# Side-chain recognition between a minibinder and an ABC transporter

A site that combines oily helical surfaces, polar side chains and exposed strand edges poses a mixed chemical problem: a partner must cover the nonpolar parts while replacing the hydrogen bonds that polar groups give up on leaving water. Here the site belonged to an ABC transporter from Aphanothecaceae, possibly a single domain of it, and the partner was a 93-residue minibinder. All structures and shifts in binding came from prediction, not experiment.

Target sequence: MTNKNTIEFVAGRHSTALINQLAEELNLTPEEVVQKGITFMALYAGLRRENNGHILLQEGNDPPRILTL

Starting binder: SIRMSLREFYLLIFAALIILYEAVGGPGMSDDELRQFVYDFVEDAFYGFFGEDFPELVTDEIIDKMANSMFNRMRNAPDDDEEVVYTVTADLQ

Each variant was made from, and compared with, the best design so far, called the template. All changes were in the binder.

## 1. p.Phe49Ile

The p.Phe49Ile variant came out level with the template in the prediction and was not kept. In the binder's second helix, Phe49 had rested against target Phe40, Tyr44 and Leu69, whereas isoleucine met target Phe40 and Leu57. A smaller nonpolar group apparently could stand in for the ring.

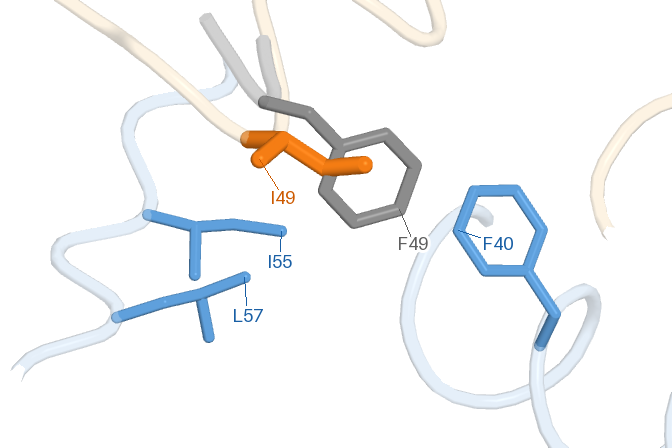
Binder p.Phe49Ile, with the old side chain in gray, the new one in orange, and target Phe40, Ile55 and Leu57 in blue. Here and below, any dashes link polar atoms that lie close in one sampled model; some don't hold up in repeat predictions, and the text doesn't count them.

## 2. p.Leu11Ile and p.Glu22Pro

Together, p.Leu11Ile and p.Glu22Pro came out behind in the prediction. Both lay in the first helix, where Leu11 had touched target Leu22, Glu25 and Leu26. Binder Glu22 had lain against target Phe9, Ala11 and Ser15, hydrogen-bonding to that serine and the Gly12 backbone. The variant could not be placed reliably on the target. Proline lacks a carboxylate and tends to disrupt helices, but its effect was not separated from the isoleucine's.

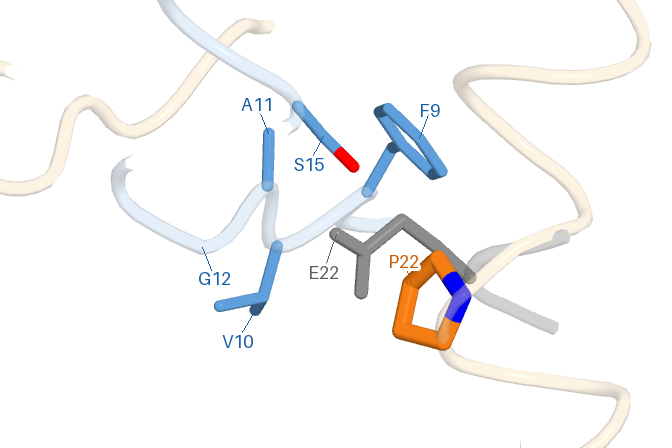
Binder p.Glu22Pro, laid onto the template's pose beside target Phe9, Ala11, Gly12 and Ser15.

## 3. p.Glu22Leu

On its own, p.Glu22Leu fell behind the template in the prediction. Again no dependable pose emerged. Leucine suits a helix and offers nonpolar surface, but its side chain cannot accept hydrogen bonds, which suggested that glutamate's bonds to target Gly12 and Ser15 mattered.

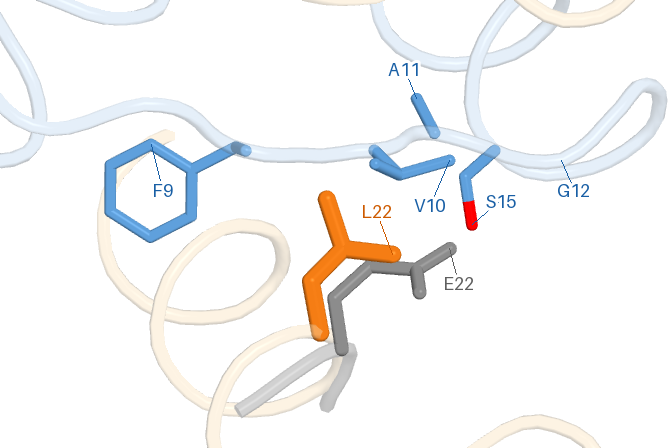
Binder p.Glu22Leu with target Phe9, Ala11, Gly12 and Ser15.

## 4. p.Asp80Glu

With p.Asp80Glu, the design came out ahead in the prediction and became the template. Both acids, in the loop before the second strand, hydrogen-bonded through their backbone to target Arg13, touched target Thr16 and Ala17, and bonded to target Asn20. Elsewhere, binder Ile2 gained contact with target Ile55. The extra methylene may have let the same partners meet with less strain, although the contacts did not establish this.

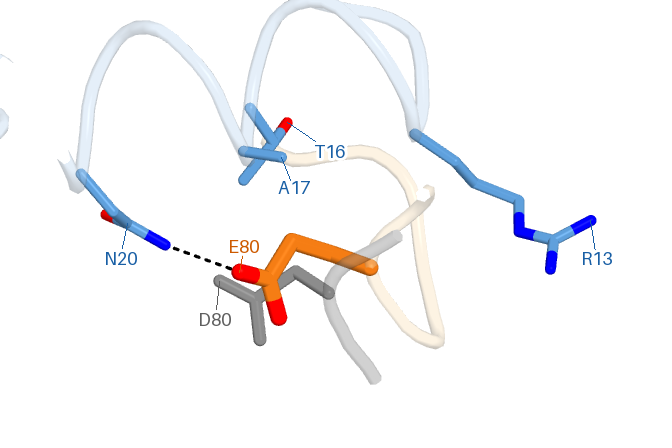
Binder p.Asp80Glu with target Arg13, Thr16, Ala17 and Asn20.

## 5. p.Arg73Ile

The prediction put p.Arg73Ile behind the template. From the third helix, Arg73 had formed a salt bridge with target Glu25; isoleucine instead leaned on target Ala17, Leu18 and Gln21. Nonpolar contacts were also gained and lost elsewhere. The new packing seemingly did not repay the loss of the charge pair.

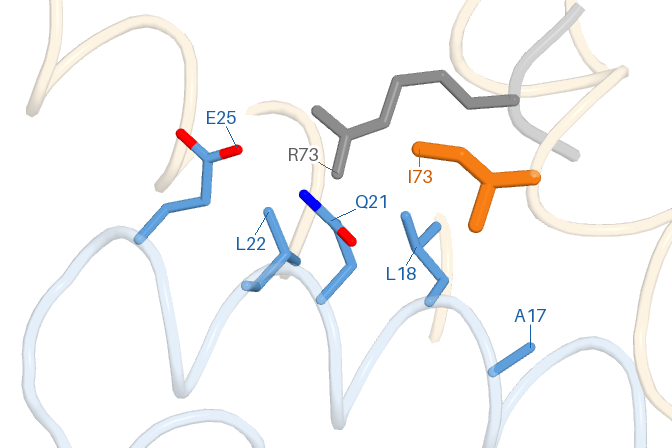
Binder p.Arg73Ile with target Ala17, Leu18, Gln21 and Glu25.

## 6. p.Arg3Tyr

The p.Arg3Tyr change came out ahead in the prediction and was carried forward. In the first strand, Arg3 had lain against target Leu56, while tyrosine found no consistent partner in this model. Binder Ile2 and Phe49 lost touch with target Ile55, and binder Arg7 lost its hydrogen bond to the target's Glu25 backbone. These contacts did not explain the gain.

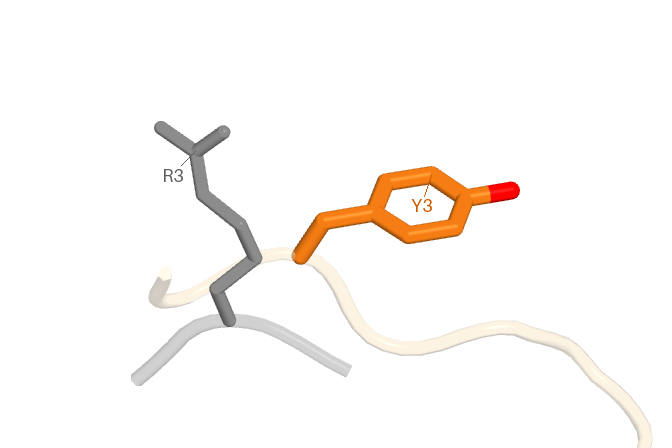
Binder p.Arg3Tyr, with no target residue near enough to be drawn.

## 7. p.Val24Asp and p.Ala77Trp

Combining p.Val24Asp with p.Ala77Trp left the design far behind in the prediction. Loop residue 77 kept its backbone hydrogen bond to target His14 and its contact with target Leu18, and as tryptophan it also reached target Ala17 and Gln21. Binder Arg73 still touched that glutamine but lost a hydrogen bond to it. Position 24, in the first helix, had no lasting target contact in either form. The indole may have crowded its neighbors, or aspartate may have unsettled the binder's fold; neither change was tested alone.

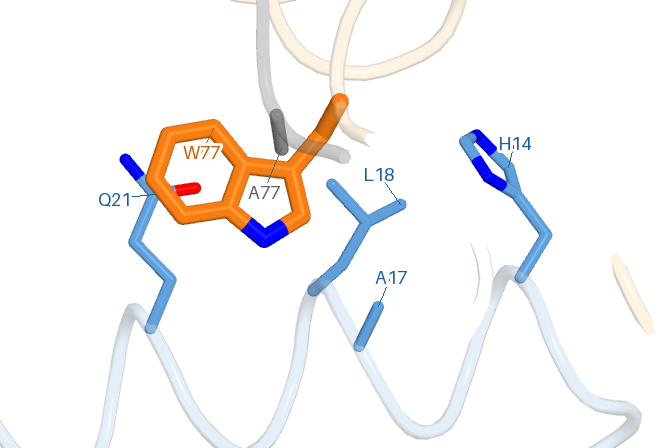
Binder p.Ala77Trp with target His14, Ala17, Leu18 and Gln21.

## 8. p.Val85Tyr

For p.Val85Tyr the prediction was roughly a tie, and the template stood. In the second strand, valine had touched target Glu8 and Val10, whereas tyrosine touched only the latter. Contacts also shifted elsewhere, but the larger ring seemed to offer no net advantage.

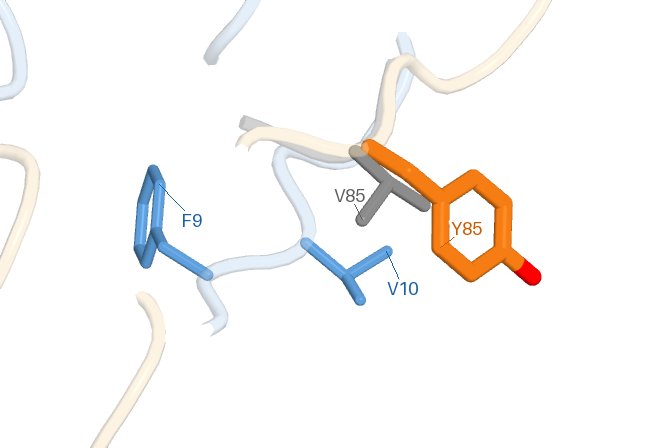
Binder p.Val85Tyr with target Phe9 and Val10.

## 9. p.Leu11Val and p.Asp40Asn

The pair p.Leu11Val and p.Asp40Asn came out behind in the prediction. Binder Leu11 had reached target Glu25 and Leu26, but the shorter valine retained only the leucine contact. Binder Val88 also parted from target Ile7 and Ile38. Position 40, in the second helix, had no regular target partner before or after. Reduced reach at position 11 was a plausible cause, though the lost charge could have contributed.

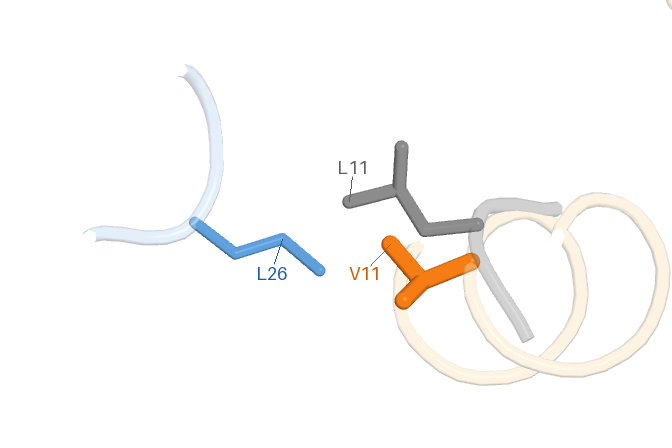
Binder p.Leu11Val with target Leu26.

## 10. p.Arg73Val

The p.Arg73Val variant trailed the template in the prediction. Arginine had supplied a hydrogen bond to target Gln21 and the salt bridge to target Glu25, while valine merely grazed target Leu18 and Gln21. A short hydrocarbon appeared to be a poor substitute for a long, charged hydrogen-bond donor.

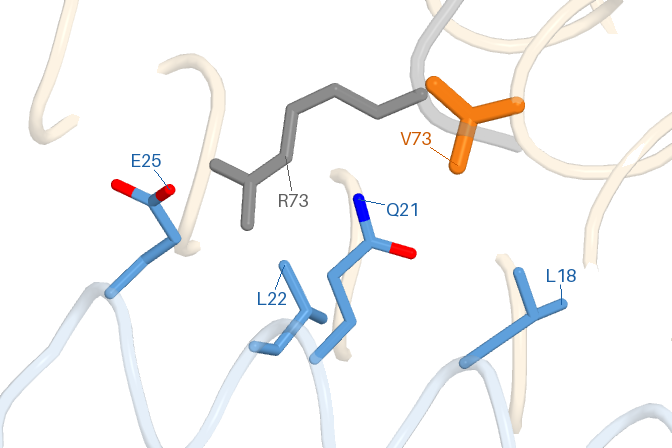
Binder p.Arg73Val with target Leu18, Gln21, Leu22 and Glu25.

## 11. p.Arg73Leu

With p.Arg73Leu, the design came out behind in the prediction. Leucine only brushed target Leu18, and the bonds to target Gln21 and Glu25 disappeared. Because leucine suits helices better than the beta-branched valine and isoleucine, their shared setback pointed to missing polar interactions more than to helix strain.

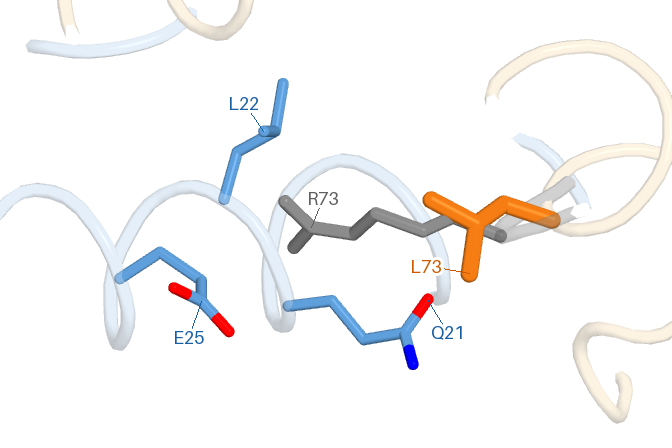
Binder p.Arg73Leu with target Gln21, Leu22 and Glu25.

## 12. p.Glu22Ala and p.Ala45Glu

The prediction placed p.Glu22Ala with p.Ala45Glu far behind the template. The modelled pose was too uncertain to interpret. Alanine at position 22 could not supply glutamate's hydrogen bonds to target Gly12 and Ser15, consistent with variant 3. Yet binder Ala45, in the second helix, had lightly touched target Tyr44, and added bulk and charge there may have carried their own cost.

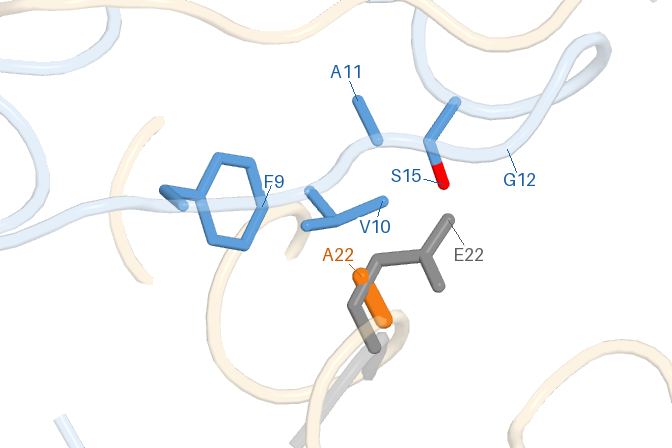
Binder p.Glu22Ala, laid onto the template's pose beside target Phe9, Ala11, Gly12 and Ser15.

## 13. p.Met4Trp and p.Asp81Trp

Introduced together, p.Met4Trp and p.Asp81Trp came out behind in the prediction. In the first strand, Trp4 met target Phe40 as methionine had. In the loop, Asp81 had made a backbone hydrogen bond to target Arg13, which Trp81 scarcely reached. Losing that bond, and a negative charge near the arginine, may have hurt, but so may the bulk at position 4.

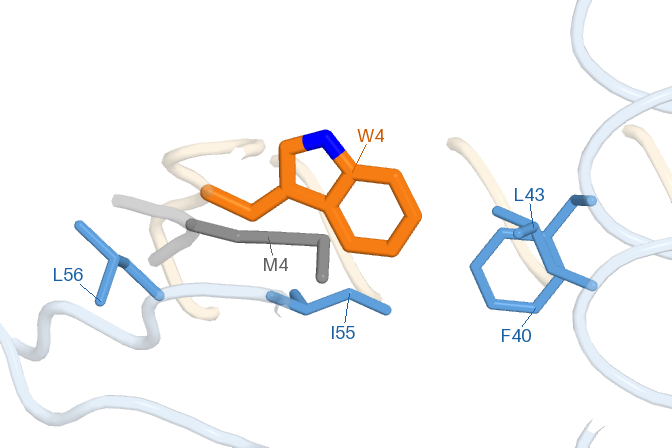
Binder p.Met4Trp with target Phe40, Leu43, Ile55 and Leu56.

## 14. p.Ile19Val and p.Glu43Arg

The variant carrying p.Ile19Val and p.Glu43Arg came out about even in the prediction and was set aside. In the first helix, Val19 preserved isoleucine's contacts with target Phe9, Gly37 and Ile38 but not Val34. Position 43, in the second helix, made no persistent target contact with either charge. The nonpolar patch appeared to tolerate a slightly smaller occupant, unless the changes offset each other.

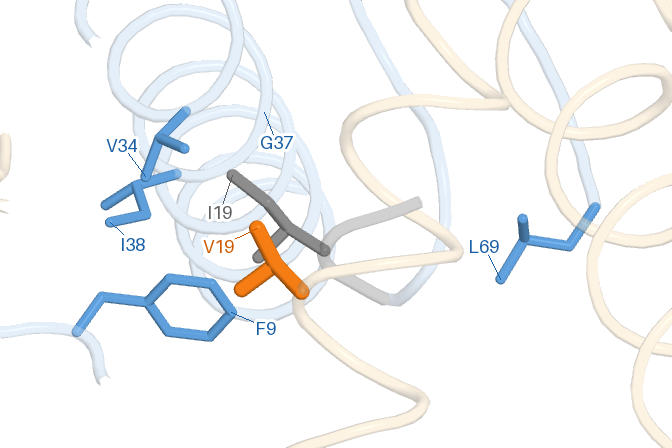
Binder p.Ile19Val with target Phe9, Val34, Gly37 and Ile38.

## 15. p.Phe54Gln and p.Ala90Val

Together, p.Phe54Gln and p.Ala90Val came out ahead in the prediction, and both entered the template. In the second strand, Val90 kept alanine's backbone pairing with target Asn5 and added packing against target Ile7, Gln35 and Ile38, taking over both isoleucines from binder Val88. Loop position 54 had no stable target contact in either model. Valine favors strands and may have filled this patch better, while glutamine may have suited the loop; the credit could not be divided.

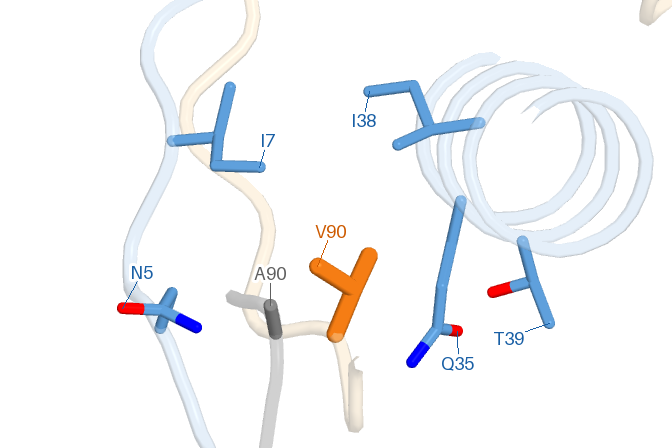
Binder p.Ala90Val with target Asn5, Ile7, Gln35 and Ile38.

## 16. p.Ile13Gly and p.Gly48Lys

With p.Ile13Gly and p.Gly48Lys, the design moved ahead in the prediction, and both were kept. In the first helix, Gly13 retained little of isoleucine's contact with target Phe40. In the second, Gly48 had skimmed target Ile55, Leu56 and Leu57, whereas lysine lay against target Tyr44. Binder Ala45 also settled against that tyrosine, and binder Phe49 reached target Leu43. Lysine's methylenes can cover an aromatic ring, and removing the isoleucine may have allowed repacking, but neither effect was isolated.

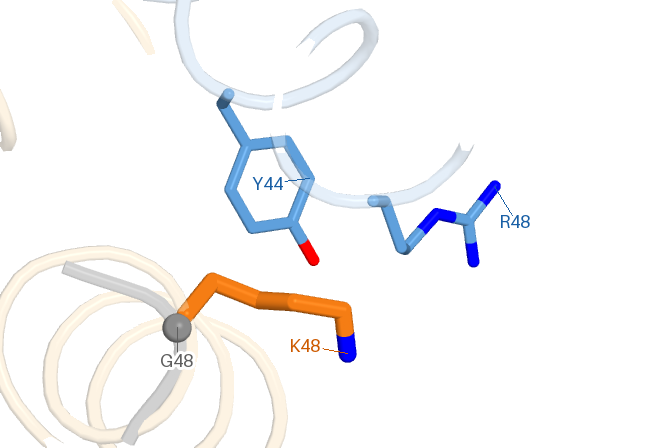
Binder p.Gly48Lys with target Tyr44 and Arg48.

## The resulting design

Variant 16 was the best overall and came out far ahead of the starting binder in the prediction. It carried p.Arg3Tyr, p.Ile13Gly, p.Gly48Lys, p.Phe54Gln, p.Asp80Glu and p.Ala90Val.

Its sequence: SIYMSLREFYLLGFAALIILYEAVGGPGMSDDELRQFVYDFVEDAFYKFFGEDQPELVTDEIIDKMANSMFNRMRNAPDEDEEVVYTVTVDLQ

Its interface was modelled with confidence. In this complex, binder Tyr3 touched target Leu56 and Pro64, and binder Gln54 hydrogen-bonded to the target's Leu57 backbone, contacts absent when those changes first appeared.

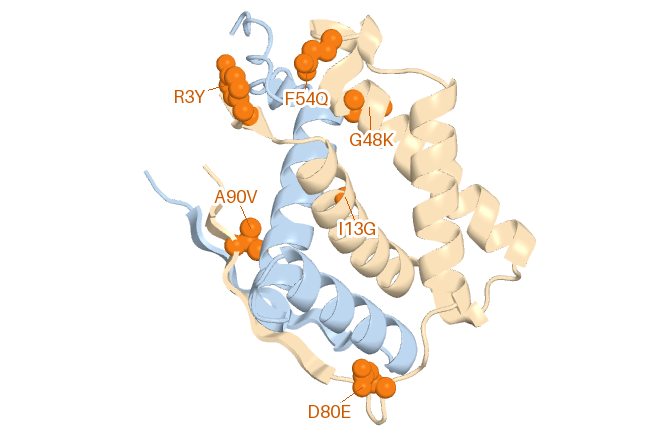
The whole complex, with the target in pale blue, the binder in pale orange, and side chains differing from the start as orange spheres.

## What the predictions favored

The modelled interface rested on helical packing between paired strand edges. Binder residues 2 and 4 made backbone bonds around target Leu56 and Gln58, and alternate residues from 84 to 92 paired along target Asn3 to Ala11. Nonpolar binder residues, including Leu11, Leu12, Ile18, Ile19 and Phe49, covered the target's helices.

The clearest preferences were polar: glutamate at binder position 22 for target Gly12 and Ser15, arginine at 73 for target Gln21 and Glu25, and glutamate over aspartate at 80. Tyrosine was preferred to arginine at 3, for unclear reasons. Support for binder Leu11, Gly13, Lys48, Gln54 and Val90 came only from paired changes, while positions 19, 49 and 85 tolerated the alternatives tried.

The predictions disfavored hydrocarbon side chains at 22 and 73, as well as the binder combinations Asp24 with Trp77 and Trp4 with Trp81. They favored a binder that kept its polar partners and strand pairing while fitting nonpolar surface around them.